# Fitting a minibinder to a DUF2059 protein

The binder covers a mostly helical surface of the DUF2059 domain-containing protein from Microbulbifer variabilis, where aliphatic and aromatic side chains lie among glutamines and other polar residues. It is a 64-residue minibinder with two helices joined by a loop.

Target sequence: MKNILFLITFISMGVNAQQPKVDLAMELIAIMDFDSQTDVIVQNLSAMQVRQLEQFDIPEKAKPLIREYMEDTNNLLFSTFQSEEVKRQYADLYASVFSEEELKSILAFYKSDHGKAFSKSFPEIVAGITKISEAQVQSVLPQLAAIDQEFKEKLKGLK

Starting binder: SELKKEHRAKAERIKAEYDAEVAKMVEGFRLSGNPFAGANIKLTEALNAVNHKILDLLVDEVLP

Co-folded model of the target and the binder:
Amino acid sequence: MKNILFLITFISMGVNAQQPKVDLAMELIAIMDFDSQTDVIVQNLSAMQVRQLEQFDIPEKAKPLIREYMEDTNNLLFSTFQSEEVKRQYADLYASVFSEEELKSILAFYKSDHGKAFSKSFPEIVAGITKISEAQVQSVLPQLAAIDQEFKEKLKGLK
Amino acid sequence: SELKKEHRAKAERIKAEYDAEVAKMVEGFRLSGNPFAGANIKLTEALNAVNHKILDLLVDEVLP
């Protein structure tokens, strides 16, 4: 009796512990506005597709077929990435990786004015880090050339 | 033919231009701190693969 009750309680506790985390993760996905991000990506790449085709003298009979192909492939990718099934899979993944406390903290950050400011400003940090890293490589190029020359001279010494 | 070679050369140049733009987008997503960075990268790469396929079909099957 006690062993059967313990086993049943353990199984129920495991299932119940996952549901609050999945709900938090679904809210996190919604606050990040994933659909707006996928909309922008599809718009940008579709504009690139149109621009590339304008560089060719495409036969008039082929134009509607090419347009249909573009629309069919882009719409399939768009609807797949915005599907409720995919969003639930993302939420399940978040719930499997993070604790409930971690999900609450992450969600609170993204809802806060500081989280919004961070998200808006972070691309500027990325650009700045890239410039700093490029300067670091440039600063050591003479030393790398000296190492290369020393190695070449040592190899000549083996002959 | 020479005309087919010209179309192919133009298509490869355009692919390289769009690969450069896509690489900038992908790098931005990787460094964004955005939890959807991986999904955004995969969607961008998939749409760029469609760009490449359109150019290949255009040169191989449509243009003279």
């Amino acid at each position: 009796m006690k062993n059967i009750l313990f086993l049943i309680t353990f199984i129920s506790m495991g299932v119940n512990a996952q549901q609050p985390k999945v709900d938090l993760a679904m809210e996190l996905i919604a606050i990040m506005d994933f659909d707006s991000q996928t909309d922008v990506i599809v718009q940008n790449l579709s504009a690139m597709q149109v621009r590339q085709l304008e560089q060719f003298d495409i036969p008039e009979k082929a134009k509607p077929l090419i347009r249909e192909y573009m629309e069919d492939t882009n719409n399939l990718l768009f609807s797949t990435f915005q599907s409720e099934e995919v969003k639930r899979q993302y939420a399940d993944l978040y719930a499997s990786v993070f604790s409930e406390e971690e999900l609450k903290s992450i969600l609170a950050f993204y809802k806060s004015d500081h989280g919004k400011a961070f998200s808006k400003s972070f691309p500027e940090i990325v650009a700045g880090i890239t410039k700093i890293s490029e300067a670091q490589v440039q600063s050591v190029l003479p030393q790398l050339a000296a190492i290369d020359q020393e190695f070449k001279e040592k190899l000549k010494g083996l002959k | 033919s020479e005309l087919k070679k010209e179309h192919r050369a133009k298509a490869e140049r355009i692919k390289a231009e769009y690969d450069a733009e896509v690489a900038k987008m992908v790098e931005g997503f990787r460094l964004s701190g955005n939890p959807f960075a991986g999904a955004n990268i995969k969607l961008t790469e998939a749409l760029n693969a469609v760009n490449h396929k359109i150019l290949d079909l255009l040169v191989d099957e449509v243009l003279p």

Each effect rests on a predicted interface, so structures and outcomes alike are computed, not measured. Every variant is made from, and compared with, the current lead, initially the starting binder. All substitutions are in the binder.

## Leu58Tyr

Problem: Does Leu58Tyr sacrifice binding strength?

Solution: Yes, predicted strength falls sharply. In helix 2, leucine rests against target Phe56 and Ile58. Tyrosine also reaches target Pro59 and Ile66, but binder Val62 loses Pro59, suggesting that the ring crowds this site.

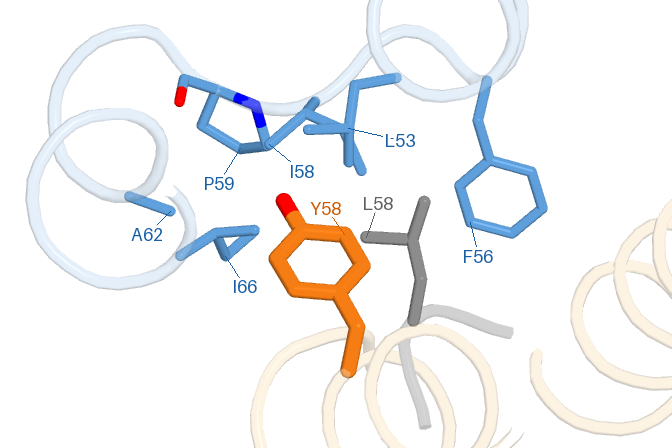
Leu58Tyr, with the old side chain gray, the new one orange, and target residues including Phe56, Ile58 and Pro59 blue. In every panel, a dashed line is a polar contact in that particular model; the text follows the consensus of the predictions, so the two can differ.

## Tyr18Asn

Problem: Would you expect Tyr18Asn to help the binder engage?

Solution: No, modelled engagement seems unaffected. This helix 1 position keeps touching target Met48 and trades a hydrogen bond to its backbone for one to target Gln52, perhaps an even exchange.

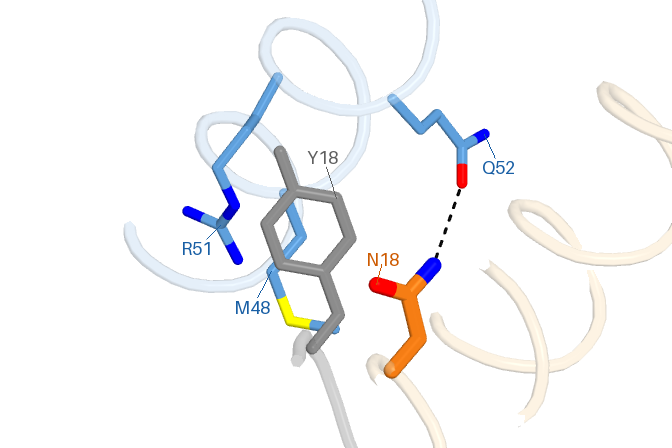
Tyr18Asn beside target Met48, Arg51 and Gln52.

## Lys42Phe

Problem: Does Lys42Phe leave binding better or worse?

Solution: Worse, by prediction. In helix 2, phenylalanine settles against target Phe81, which lysine only grazes, while target Leu45 changes partners from binder Met25 to Thr44. These contacts do not explain the decline.

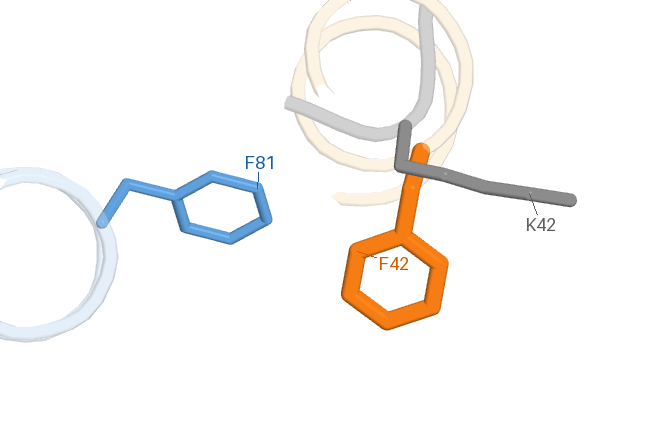
Lys42Phe beside target Phe81.

## Phe36Pro/Leu63Glu

Problem: Does Phe36Pro/Leu63Glu cost binding strength?

Solution: Yes, the predicted cost is large. In the loop, Phe36 nestles among target Ile29, Met32, Phe34 and Tyr90, whereas proline meets only Phe34 and Gln37. Near the binder's end, glutamate gives up leucine's contact with target Phe56. Either loss of hydrophobic packing could be responsible.

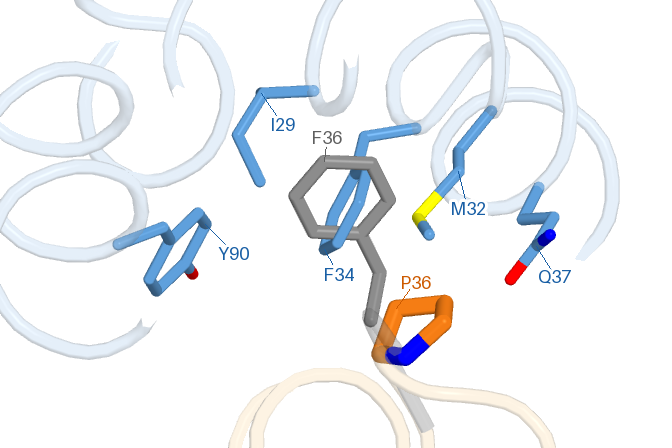
Phe36Pro among target Ile29, Met32, Phe34, Gln37 and Tyr90.

## Met25Ala/Ala39Gly/Val62Ala

Problem: Should Met25Ala/Ala39Gly/Val62Ala help engagement?

Solution: No, it is expected to hinder it. The shortened residues lose their packing against target Leu45, Phe34 and Pro59, respectively. Glycine may also loosen helix 2, but the effects cannot be separated.

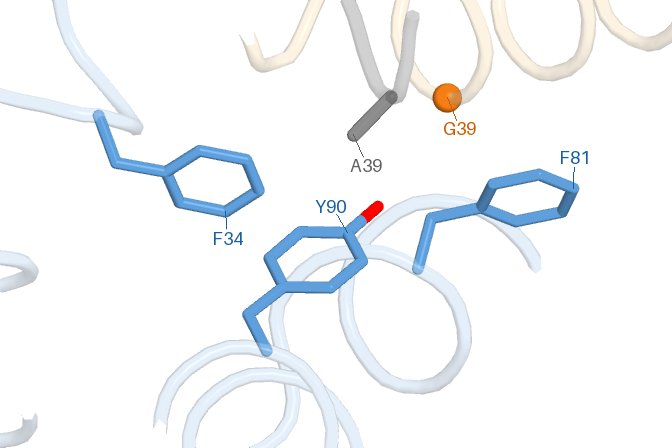
Ala39Gly near target Phe34, Phe81 and Tyr90.

## Lys53Glu/Val62Ile

Problem: Is binding better or worse with Lys53Glu/Val62Ile?

Solution: Predicted binding is worse. Position 53 in helix 2 reverses charge but still only brushes target Tyr69. Ile62 keeps target Pro59 and adds Ile66, while binder Leu47 loses target Asn74. Neither substitution is clearly to blame.

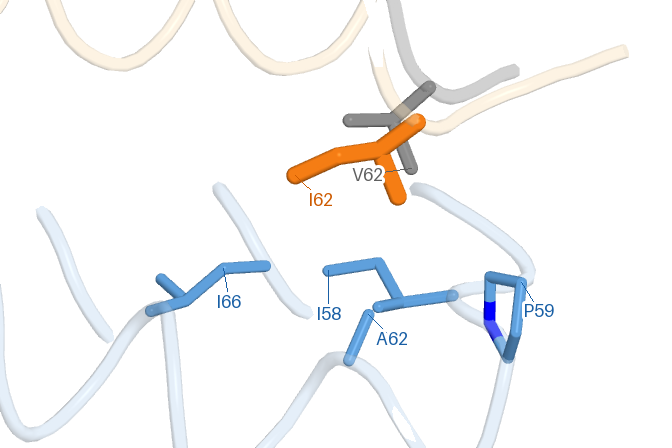
Val62Ile near target Ile58, Pro59 and Ile66.

## Phe36Tyr/Asn51Leu

Problem: Does Phe36Tyr/Asn51Leu give up binding strength?

Solution: Yes, computed strength drops. Tyrosine keeps phenylalanine's partners, and Leu51 in helix 2 still touches target Gln49 but loses asparagine's hydrogen bond to it. That loss, or a hydroxyl in a largely nonpolar pocket, may be the cause.

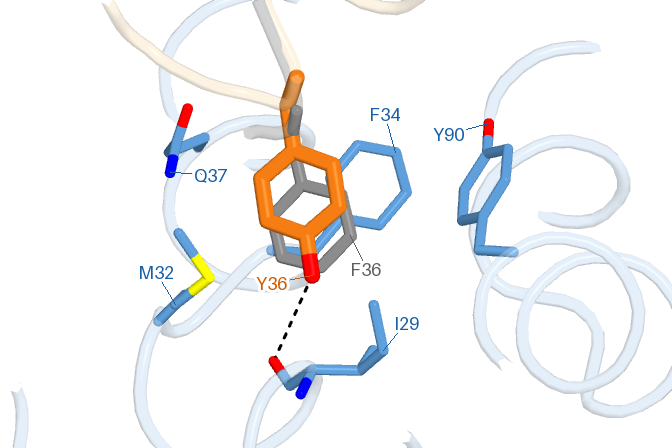
Phe36Tyr among target Ile29, Met32, Phe34 and Tyr90.

## Leu57Ile/Leu58Phe

Problem: Would Leu57Ile/Leu58Phe help the binder engage?

Solution: No, predicted engagement suffers greatly. Position 57 nearly lets go of target Tyr69, while the ring at 58 adds target Leu53 and Ile66. Crowding at 58 is again plausible, though isoleucine may share the blame.

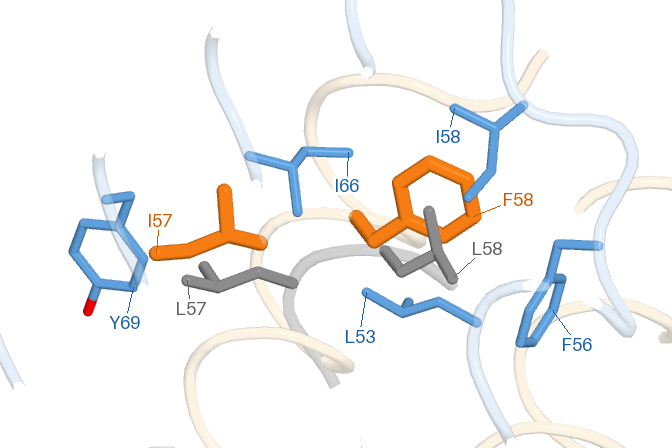
Leu57Ile/Leu58Phe near target Leu53, Phe56, Ile58, Ile66 and Tyr69.

## Ile54Val

Problem: Tell me whether Ile54Val binds better or worse than the current lead.

Solution: Better, by prediction, and it becomes the current lead. Valine, one carbon smaller, keeps helix 2 against target Gln49, Leu53 and Tyr69 but releases Met70. The lost contact does not itself explain the gain; less bulk may let the helix sit more comfortably.

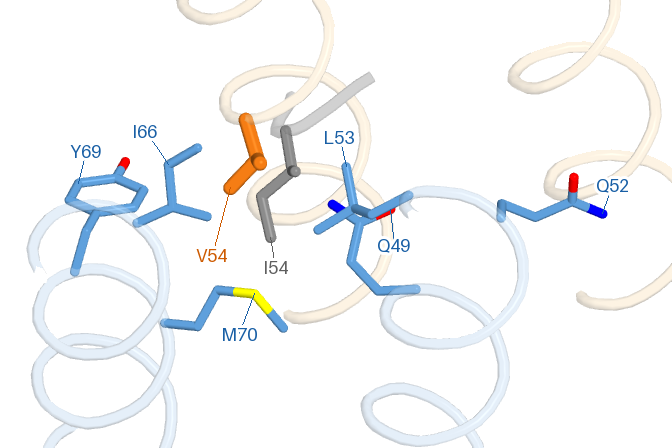
Ile54Val among target Gln49, Leu53, Tyr69 and Met70.

## Lys24Gly/Asn34Asp

Problem: Does Lys24Gly/Asn34Asp sacrifice strength?

Solution: Yes, modelled binding weakens. Lys24 in helix 1 has no consistent partner, whereas glycine's backbone hydrogen-bonds to target Thr130. Loop position 34 trades its hydrogen bond to target Gln37 for contact with Phe122. A more flexible helix, or a carboxylate against an aromatic ring, could outweigh the gains.

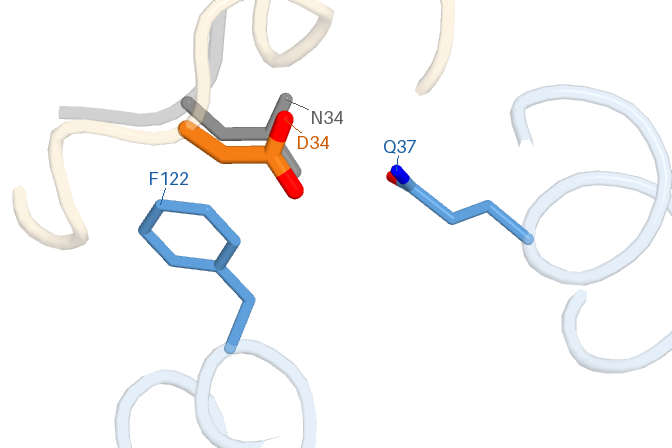
Asn34Asp near target Gln37 and Phe122.

## Glu21Ala/Val50Thr/Leu58Tyr

Problem: Would you expect Glu21Ala/Val50Thr/Leu58Tyr to aid engagement?

Solution: No, it is predicted to hinder it severely. Position 21 keeps target Met48, the more polar Thr50 loosens from target Thr73, and Tyr58 adds target Pro59. Tyrosine is the likeliest culprit, given its earlier effect alone.

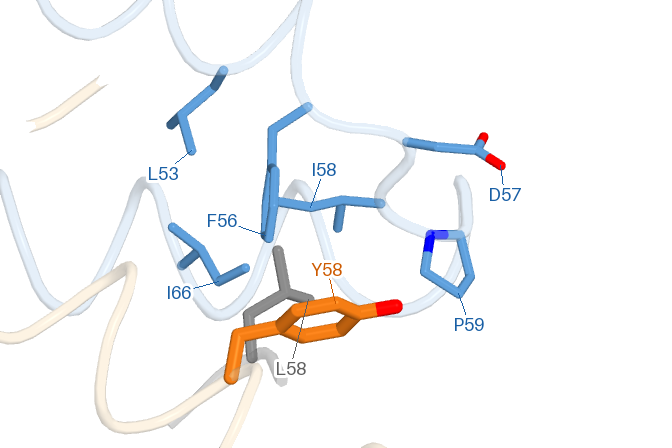
Leu58Tyr near target Phe56, Ile58 and Pro59.

## Tyr18Trp

Problem: Does Tyr18Trp leave binding better or worse?

Solution: Far worse, as modelled. In the current lead, Tyr18 lies against target Met48, Gln49 and Gln52 and hydrogen-bonds to Gln49. Tryptophan keeps the packing without the bond. Binder Met25 and Leu43 also lose target Leu45 and Leu77, respectively, so the larger ring may shift both helices.

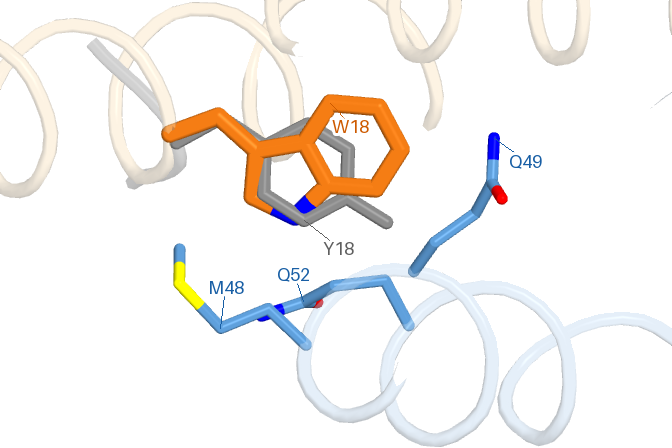
Tyr18Trp beside target Met48, Gln49 and Gln52.

## Leu31Ile

Problem: Does Leu31Ile cost binding strength?

Solution: No, predicted strength is about the same, and the current lead stays. Near the end of helix 1, isoleucine firms up a glancing contact with target Val126, which apparently matters little.

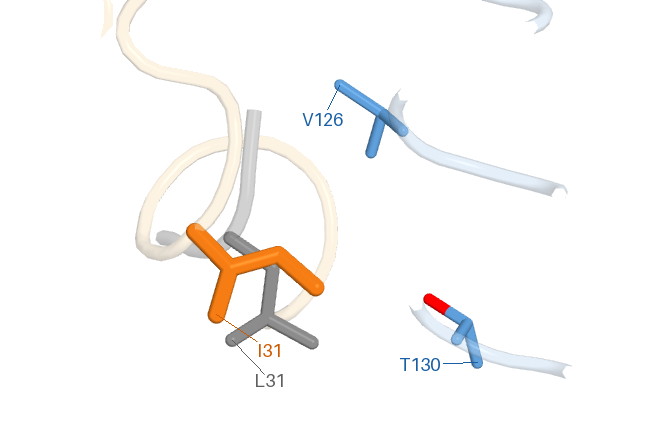
Leu31Ile near target Val126 and Thr130.

## Ile14Asn

Problem: Should Ile14Asn help the binder engage?

Solution: No, computed engagement hardly changes, and isoleucine stays. In helix 1, asparagine loses target Phe56 but hydrogen-bonds to target Gln55 and, through its backbone, to Gln52. Polar contacts may offset the lost packing.

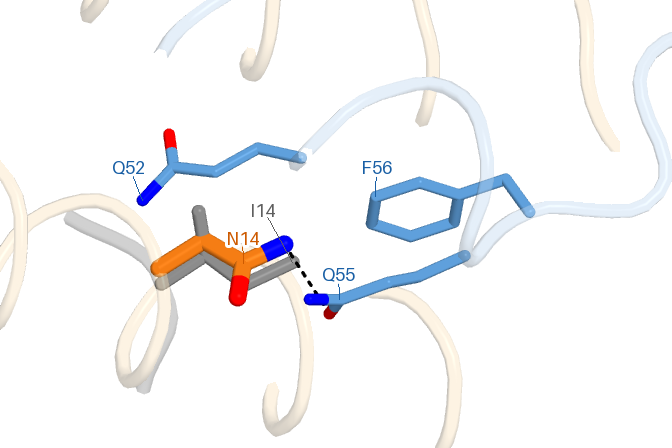
Ile14Asn beside target Gln52, Gln55 and Phe56.

## Asn40Tyr/Leu47Lys

Problem: Is binding better or worse with Asn40Tyr/Leu47Lys?

Solution: Predicted binding is better, and both helix 2 substitutions join the current lead. Tyr40 gives up a hydrogen bond to target Gln37 but spreads across Phe34, Gln37, Thr38 and Ile41. Lys47 releases target Ile41 and Val42, keeps Leu45 and Leu77, and hydrogen-bonds to Ser46, Gln49 and Asn74. Its nonpolar stem and charged tip seem suited to this mixed patch, though either substitution could supply the gain.

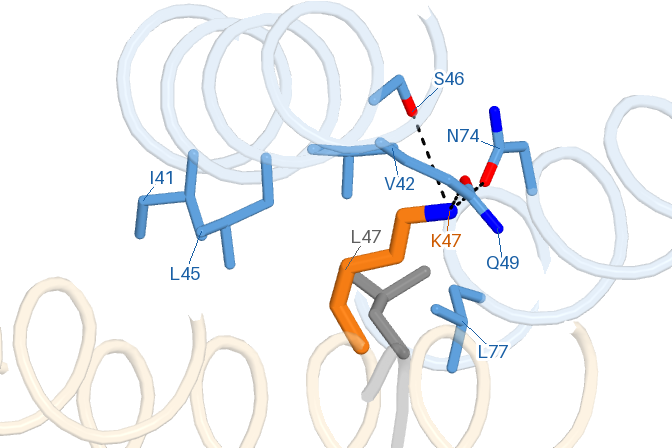
Leu47Lys among target Leu45, Ser46, Gln49, Asn74 and Leu77.

## Lys47Trp/Val54Tyr

Problem: Does Lys47Trp/Val54Tyr sacrifice strength?

Solution: Yes, the predicted loss is large. Tryptophan keeps a hydrogen bond to target Asn74 but drops those to Ser46 and Gln49. Tyr54 extends to target Ile66 and Met70, adding bulk where trimming helps. Lost bonds and crowding may both contribute.

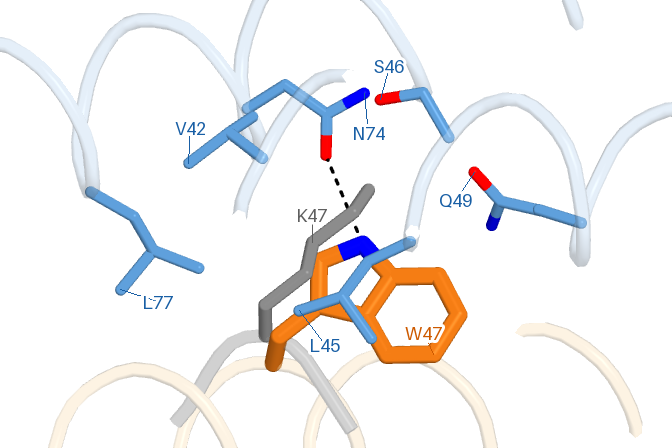
Lys47Trp among target Leu45, Ser46, Gln49 and Asn74.

## Ser32Tyr/Pro35Val/Tyr40Met

Problem: Would Ser32Tyr/Pro35Val/Tyr40Met aid engagement?

Solution: No, modelled engagement is much poorer. Position 32 moves from target Phe122 to Val126, and Met40 keeps tyrosine's partners. In the loop, Pro35 fits against target Leu28, Met32, Tyr94 and Tyr110, with a backbone hydrogen bond to Tyr94, whereas valine merely skims Tyr94. This is the most visible loss, although no variant isolates it.

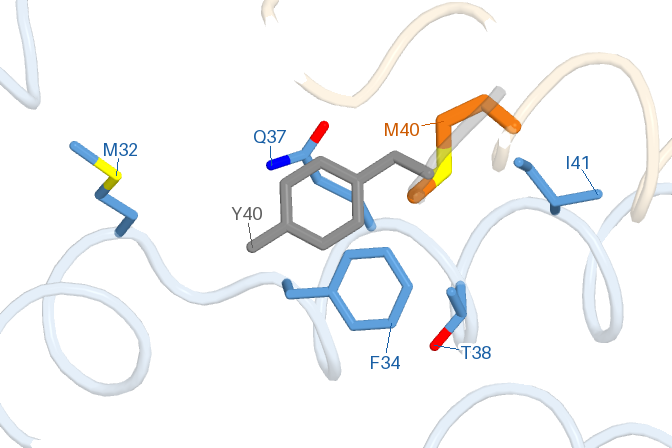
Tyr40Met beside target Phe34, Gln37, Thr38 and Ile41.

## His7Leu/Tyr18Asn/Leu58Val

Problem: Tell me whether His7Leu/Tyr18Asn/Leu58Val leaves binding better or worse.

Solution: Better, by prediction, and it becomes the current lead. In helix 1, Leu7 leans on target Phe56, which histidine hardly reaches. Asn18 keeps target Met48 and hydrogen-bonds to Gln52, while Val58 holds target Phe56 and Ile58 with less bulk. Tyr18Asn alone is neutral in the starting binder, which hints at the other two without settling the credit.

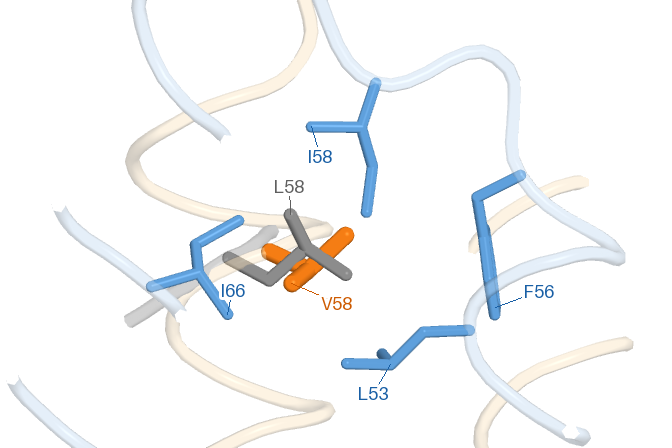
Leu58Val near target Leu53, Phe56, Ile58 and Ile66.

## What the target wants

The best design overall carries His7Leu/Tyr18Asn/Asn40Tyr/Leu47Lys/Ile54Val/Leu58Val and is predicted to bind far better than the start, with a confidently modelled interface.

Final binder: SELKKELRAKAERIKAENDAEVAKMVEGFRLSGNPFAGAYIKLTEAKNAVNHKVLDLVVDEVLP

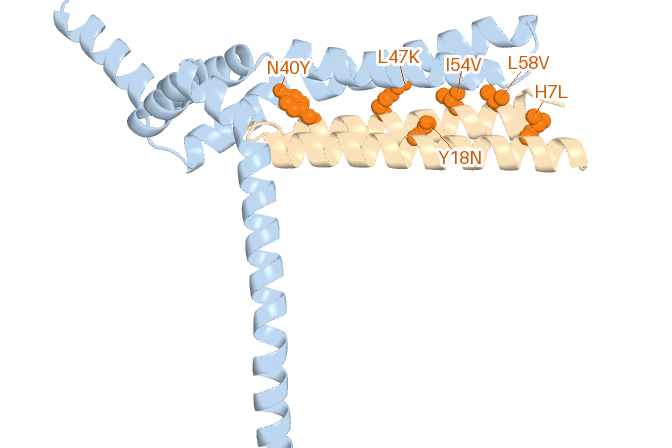
The final complex, with the target pale blue, the binder pale orange and side chains that differ from the start as orange spheres.

In the binder's loop, the predictions favor keeping Pro35 and Phe36 against the hydrophobic patch around target Met32 and Tyr94. Along helix 2, they favor aromatic Tyr40 together with Lys47, whose tip reaches target Ser46 and Asn74. Nonpolar Leu43, never varied, packs between these binder positions, and Asn51 supplies a further hydrogen bond.

Farther along, the predictions favor compact aliphatic residues at binder positions 54 and 58, with binder leucines 7, 55 and 63 around target Phe56. Binder positions 14 and 18 tolerate asparagine. The predictions disfavor aromatic rings at 58, tryptophan at 18, phenylalanine at 42 and, less certainly, rings at 47 and 54. On this surface, they reward fit and matching polarity more reliably than added contacts.